# Fitting a nanobody to a charged site on an adenine methylase

This site on the N6-adenine-specific methylase from Mycoplasmatota poses an awkward chemical problem. Much of it is loop, with carboxylates and lysines crowded around a few hydrophobic side chains. A binder has to cover the greasy parts while compensating any polar group that it takes away from water.

Target sequence: MLRIIAGKYRSRLLKQPSKTTTRPTVDRAKEAIFSSIQFQIENSEFLDLFSGSGSFCLEALSRGAKSAICVEKDKNAYKIILENKESLKEKNLSVFNTDALSFLSRNLDKQFDFVYLDPPFIEKELLVKCIDILVSHKMIKENGKIIIETDWNDFKYEKSDFGIIKSKKYGKIFIYFIQRK

Starting nanobody (VHH): AVQLQASGGGFVQPGGSLRLSCAASGFTFSTYPMGWFRQAPGKEREFVSAIGALGGRTYYADSVKGRFTISRDNSKNTVYLQMNSLRAEDTATYYCARLYPDSRRSRSEESDMDVWGQGTQVTVSS

A model of the two together, with the target as the first chain:
Amino acid sequence: MLRIIAGKYRSRLLKQPSKTTTRPTVDRAKEAIFSSIQFQIENSEFLDLFSGSGSFCLEALSRGAKSAICVEKDKNAYKIILENKESLKEKNLSVFNTDALSFLSRNLDKQFDFVYLDPPFIEKELLVKCIDILVSHKMIKENGKIIIETDWNDFKYEKSDFGIIKSKKYGKIFIYFIQRK
Amino acid sequence: AVQLQASGGGFVQPGGSLRLSCAASGFTFSTYPMGWFRQAPGKEREFVSAIGALGGRTYYADSVKGRFTISRDNSKNTVYLQMNSLRAEDTATYYCARLYPDSRRSRSEESDMDVWGQGTQVTVSS
């Protein structure tokens, strides 16, 4: 079971998909991410393209985000997100059962304050393609950020005045923040 | 139903080559990473190779780097393993598998896979 750390749903338990592995370093990464954006999260719009149980978006909403979108290709995980949404009676979460690239291609006109990218670590090609679409179609608001969780230890990105402004390491996991410079 | 059908195994001399194929059905193949594992008699199933959904990134166990090549054809819903310079220690049942969709899954572990194909036997002997 996953726990909401802070905000209006603090200490609430979330269901997670079967066979999901949760590591202690992952929990510290989530806490560090939200600490890093704590002064921007109020009334913000969130997107999570690889949502799993929806915990990242539900944490954002718990801490005052205006709205969040979960995208999850796996039907079983998608159902878990809906169960968690219903359990919390959260009306500002939209949940889509589709893959990340399909969602992006159908929503190129939308803009977000925060986009979280936590694809399977093997999917480095997919990760870069998602970032390229977000940047090239101006899907990140003026002061918005793309937040990446990966095992890619020497990841570099610089295109269209976007670049990595911060990185953090938690064991074998790296968190990168990409923003307009 | 989700199905993976591996084929192409056989008997081969040391130094020889084989190409394994794995046909997929029942899911949107182009959105899933795929992998190959193998199991020799009396041993644990071990990682051989993996490929991302888009096909541009590949991963290999150290024991097969430079000899094996994984590839995929998303139009044919098929993943391949080209095995060159085969050695006796490559003798095993080879399994293809679909990567579990959890974002924290490692590409190198058996628990990272949620659907397995039937095995195909590869035997390398003089």

Numbering runs sequentially along each chain and follows no antibody scheme. All structures and binding effects here are computed, not measured. Each round mutates the template, meaning the best design so far.

## Round 1: L54N/R57H/S103F

In the binder's CDR2, Leu54 rests on target Glu125 and Leu126, and Arg57 on Lys124 and Trp152. In CDR3, Ser103 hydrogen-bonds to target Asp118 and touches Pro119.

Modelling L54N/R57H/S103F suggests far poorer binding, so the template stays. No reliable pose emerges. A phenyl ring cannot replace serine's hydrogen bond, but any of the three mutations could be responsible.

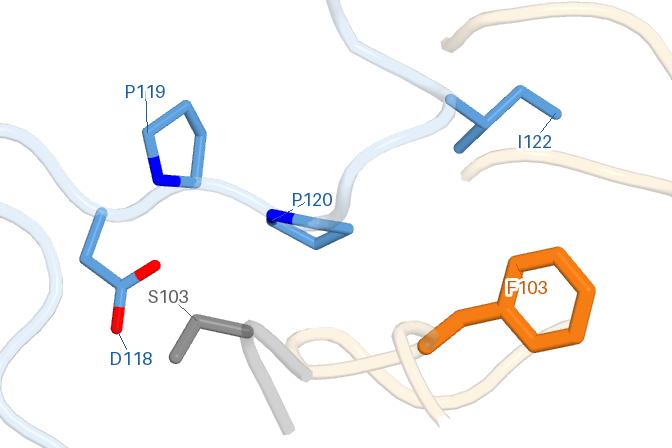
S103F laid onto the template's pose, with the old side chain gray, the new one orange, and target Asp118, Pro119, Pro120 and Ile122 blue. These views use one predicted model apiece and draw its polar contacts as dashes; the text counts only contacts that most of the models share.

## Round 2: Y32E/A53S

Binder Tyr32, in CDR1, lies against target Lys73, while Ala53, in CDR2, makes a backbone hydrogen bond to target Glu123.

With Y32E/A53S introduced, predicted affinity rises, and this becomes the template. Glu32 forms a salt bridge with Lys73, and Ser53 adds a side-chain hydrogen bond to Glu123. Each gives a charged group a polar partner, which plausibly helps, though their shares cannot be separated.

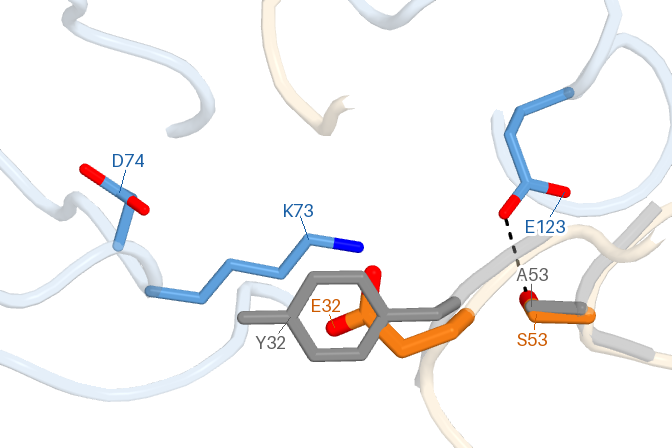
Y32E/A53S beside target Lys73, Asp74 and Glu123.

## Round 3: G52R/R104W

Gly52 in CDR2 grazes target Ile122 and Glu123. Arg104 in CDR3 forms a salt bridge with target Asp118 and leans on Phe121.

Carrying G52R/R104W, the binder is predicted to bind far worse than the template. It cannot be placed with confidence. Arginine may not fit where glycine sits, and tryptophan has no charge to offer Asp118.

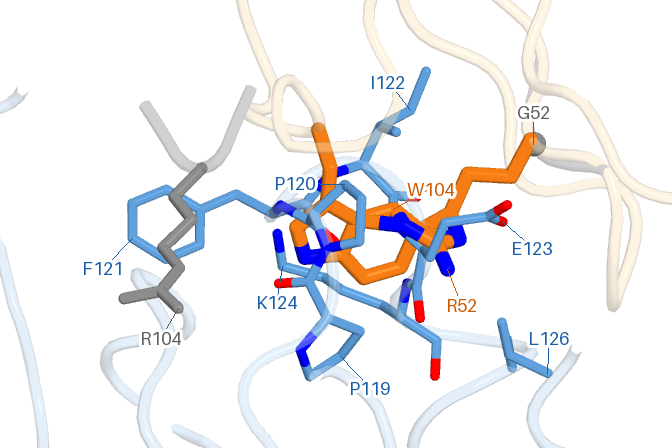
G52R/R104W laid onto the template's pose, near target Pro119 through Lys124 and Leu126.

## Round 4: S53E/Y100R

Binder Ser53 holds target Glu123 through both backbone and hydroxyl, and Tyr100 in CDR3 lies against target Lys19.

The expected effect of S53E/Y100R is weaker binding, and neither is kept. Glu53 retains the backbone bond and touches target Leu126, but brings its carboxylate close to Glu123. Arg100 likewise approaches Lys19. Repulsion at either site may outweigh a new backbone bond from binder Arg57 to target Glu125.

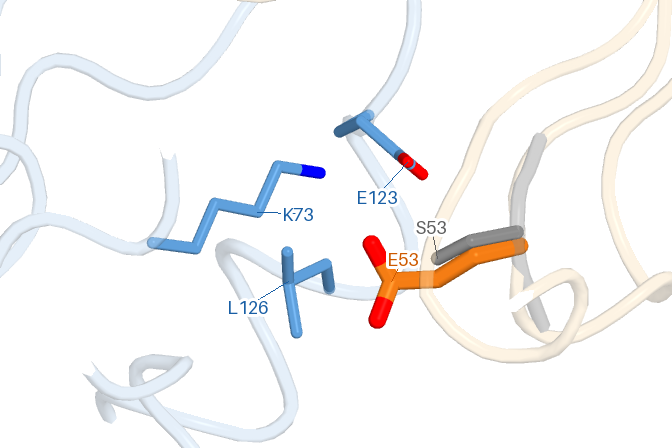
S53E with target Lys73, Glu123 and Leu126.

## Round 5: P33L/P101V

Pro33 in CDR1 sits against target Ile122 and Glu123, while Pro101 in CDR3 only brushes target Lys73, Asp74 and Pro120.

P33L/P101V on the binder sends computed binding sharply down from the template. Both new side chains reach Pro120, and Leu33 keeps the old contacts, so the contacts do not explain the loss. Perhaps the prolines help hold their loops in shape.

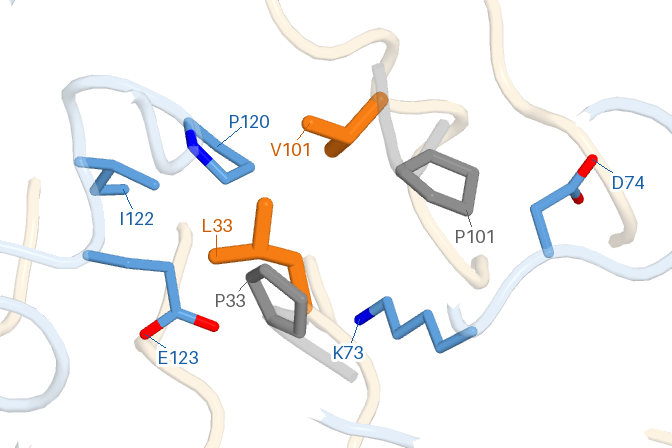
P33L/P101V among target Lys73, Asp74, Pro120, Ile122 and Glu123.

## Round 6: S53R/Y59L

In CDR2, Ser53 bonds to target Glu123, and Tyr59 both covers target Ile122 and hydrogen-bonds to its backbone.

Against the template, the S53R/Y59L variant loses heavily on predicted affinity. Its pose is uncertain. Leucine cannot supply tyrosine's hydroxyl, and arginine, although opposite in charge to Glu123, may be too large here.

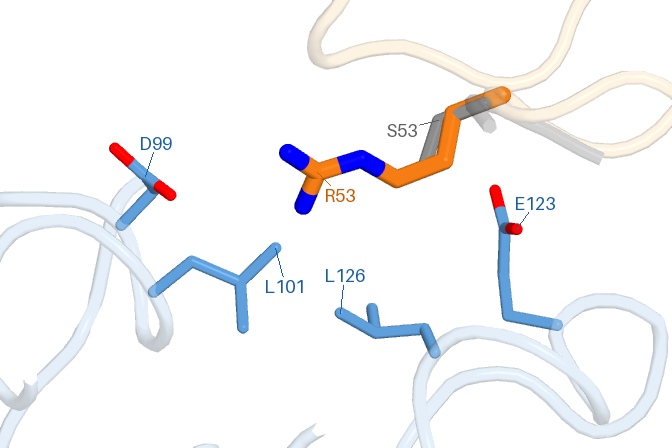
S53R with target Asp99, Leu101, Glu123 and Leu126.

## Round 7: E32Y/G55D/R105H

Binder Glu32 pairs with target Lys73, Gly55 in CDR2 skims target Glu125, and Arg105 in CDR3 sits near the like-charged target Arg23.

Modelling E32Y/G55D/R105H points to much poorer binding, with no dependable pose. Giving up the Lys73 salt bridge and placing an acid near Glu125 are both plausible costs. The histidine's part is unknown.

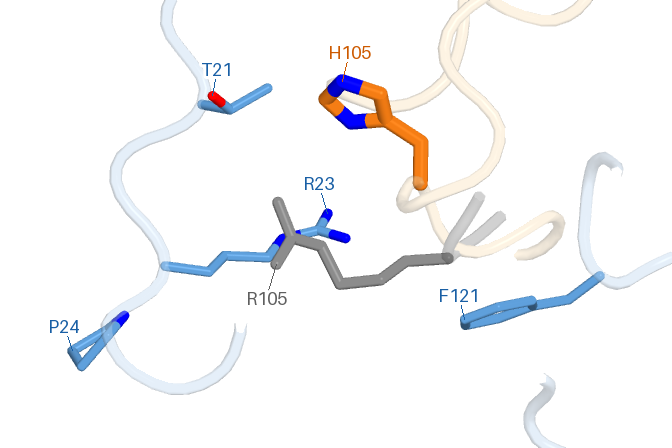
R105H near target Thr21, Arg23, Pro24 and Phe121.

## Round 8: T31W/Y59W/Y100D

Thr31 in CDR1 touches target Asp99 and bonds through its backbone to Lys73. Binder Tyr59 bonds to the backbone of target Ile122, and Tyr100 meets target Lys19.

With T31W/Y59W/Y100D introduced, modelled affinity falls steeply. Trp31 adds packing against Lys73, and Asp100 still touches Lys19. Trp59 covers target Ile122 and Lys124 but loses the hydrogen bond. That loss may contribute, as may binder Asp102 now lying near target Asp74.

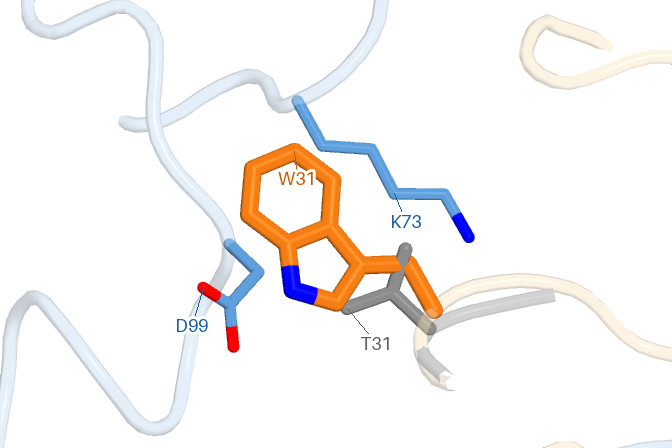
T31W beside target Lys73 and Asp99.

## Round 9: G56E/P101H

Gly56 in CDR2 makes a backbone hydrogen bond to target Glu125, and binder Pro101 lightly contacts target Lys73, Asp74 and Pro120.

Carrying G56E/P101H, the binder is expected to bind far worse than the template. Glu56 keeps the bond but sets its acid against Glu125, while His101 rests on Asp74. Repulsion is one candidate cause, and the loss of proline's rigidity is again another.

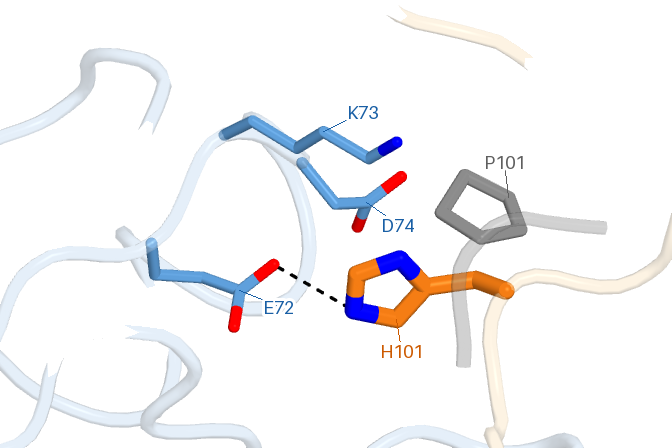
P101H beside target Glu72, Lys73 and Asp74.

## Round 10: I51Y

Binder Ile51, at the start of CDR2, makes only glancing contact with target Ile122.

The predicted effect of I51Y is much weaker binding, and no trustworthy pose results. So little direct contact cannot explain this. The position usually faces into the nanobody fold, so tyrosine may distort the base of CDR2.

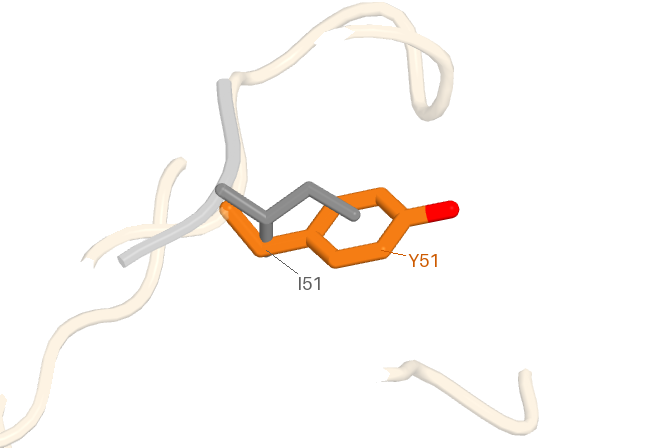
I51Y, with no target residue near enough to draw.

## Round 11: R57I

Binder Arg57 lies along target Lys124 and Trp152.

R57I on the binder leaves computed binding about flat, so the round 2 template remains. Ile57 keeps contact with Lys124 and exchanges Trp152 for target Glu125. Arginine's charge and reach appear dispensable here.

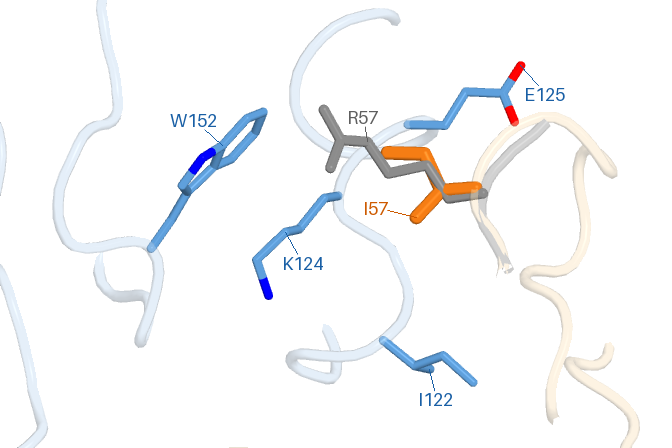
R57I with target Ile122, Lys124, Glu125 and Trp152.

## Round 12: T31K/R57D/Y100R

Binder Thr31 contacts target Lys73 and Asp99, Arg57 meets target Lys124 and Trp152, and Tyr100 rests on target Lys19.

Against the template, the T31K/R57D/Y100R variant wins on predicted affinity and is carried forward. Lys31 forms a salt bridge with Asp99, while Arg100 scarcely reaches Lys19. Asp57 hydrogen-bonds to the backbone of target Lys124 and Glu125, despite the nearby acids of Glu123 and Glu125.

The pose also shifts, and binder Arg105 leaves target Arg23 to pair with Glu149. The backbone bonds and this better pairing could both help, but the round isolates neither.

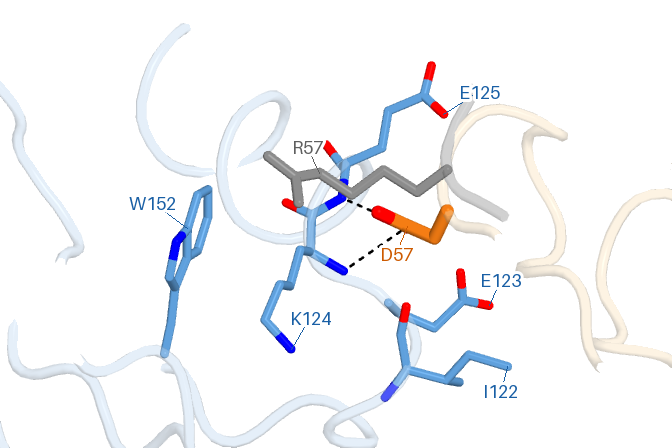
R57D beside target Ile122 through Glu125 and Trp152.

## Round 13: K31T

Binder Lys31 has a salt bridge to target Asp99 and a backbone bond to Lys73. This mutation restores threonine.

Modelling K31T suggests better binding, and the variant becomes the template. Thr31 keeps the backbone bond and the Asp99 contact without the bridge, and binder Leu54 gains contact with target Leu101. The bridge may not repay the cost of ordering and desolvating lysine. The previous gain therefore probably comes from R57D, Y100R or both.

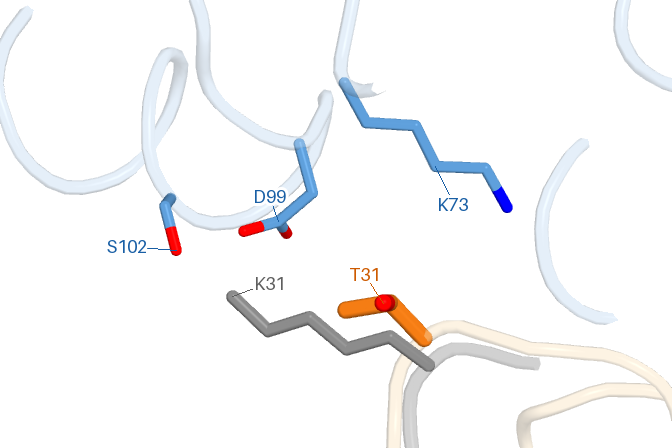
K31T with target Lys73, Asp99 and Ser102.

## Round 14: E32R/L99A/S103M

Binder Glu32 pairs with target Lys73. In CDR3, Leu99 just reaches target Ile122, and Ser103 now only skims target Thr21 and Pro120.

With E32R/L99A/S103M introduced, predicted affinity falls. Arg32 faces a like charge in Lys73, and Ala99 has no lasting contact. Met103 touches Ile122 and makes a backbone bond with target Phe121, but binder Arg104 loses its own bond there, and Arg105 loses target Phe121 and Glu149. Either repulsion or the rearranged CDR3 could account for the drop.

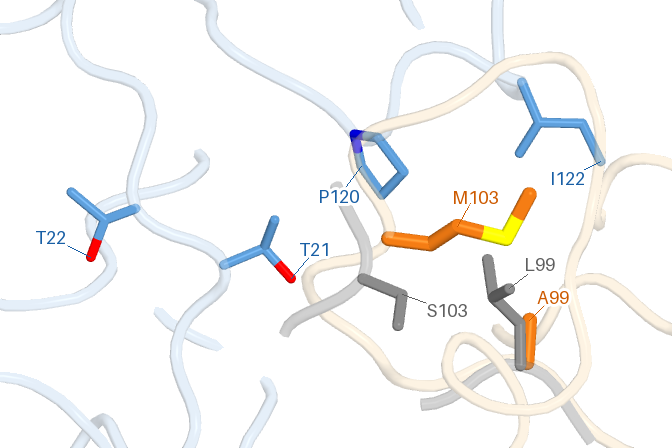
L99A/S103M near target Thr21, Thr22, Pro120 and Ile122.

## Round 15: S53D/R104L

Binder Ser53 bonds to target Glu123. Binder Arg104 pairs with target Asp118 and shares a backbone bond with Phe121.

Carrying S53D/R104L, the binder is modelled to bind far worse than the template. Asp53 keeps its backbone bond but confronts Glu123 with another acid. Leu104 touches target Arg23 and makes neither of arginine's interactions. Binder Pro33 and Leu54 also lose some packing. Both mutations plausibly spoil the match to the target's carboxylates.

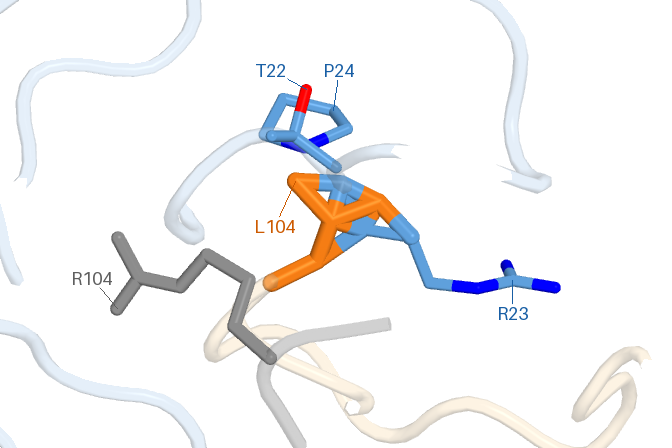
R104L, with the old binder laid onto the new pose, near target Thr22, Arg23 and Pro24.

## Round 16: D57T

Binder Asp57 nestles against target Ile122, Lys124 and Glu125, bonding to the backbone of the latter two.

The expected effect of D57T is weaker binding, so aspartate stays. Thr57 retains only the Glu125 bond. Aspartate's second bond and extra packing seem worth more than relief from the neighbouring acids.

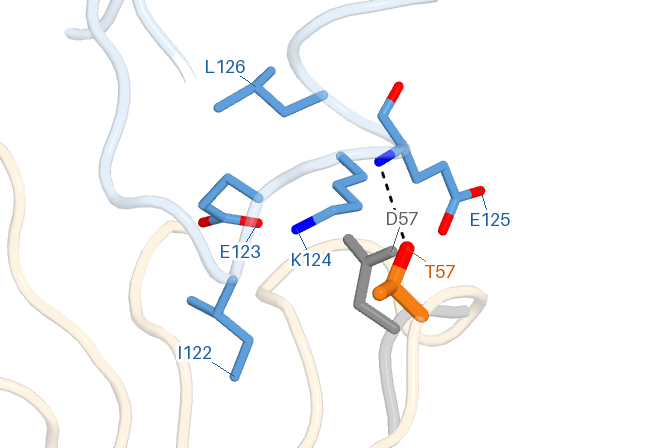
D57T beside target Ile122 through Leu126.

## What this target wants

The best design comes from round 13 and carries Y32E/A53S/R57D/Y100R. It is predicted to bind far better than the start, with a confidently modelled interface.

Final sequence: AVQLQASGGGFVQPGGSLRLSCAASGFTFSTEPMGWFRQAPGKEREFVSAIGSLGGDTYYADSVKGRFTISRDNSKNTVYLQMNSLRAEDTATYYCARLRPDSRRSRSEESDMDVWGQGTQVTVSS

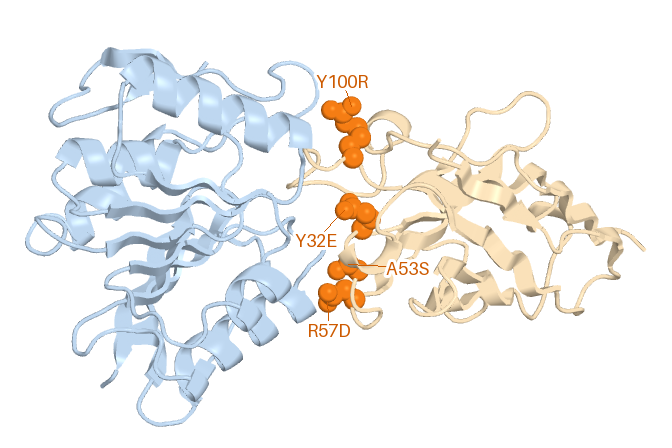
The final complex, with the target pale blue, the binder pale orange, and side chains that differ from the start as orange spheres.

The predictions favor a binder that grips the target from Phe121 to Leu126 with well-placed hydrogen bonds. In CDR2, that means a small hydroxyl at 53, glycine at 56, aspartate at 57 and tyrosine at 59. Binder Pro33, Leu54 and Arg107 supply packing around them. Complementary charges complete the interface: binder Glu32 with target Lys73, Arg104 with target Asp118, and Arg105 with target Glu149. Binder Arg100 has no clear interface role.

Single mutations support threonine over lysine at 31, isoleucine over tyrosine at 51, and aspartate over threonine at 57. The other preferences rest on combined mutations and are less certain. With that caution, the predictions favor keeping binder Pro33 and Pro101, and avoiding extra bulk at 51 to 53, acids at 53, 55 or 56, a positive charge at 32, and hydrophobic replacements for Arg104.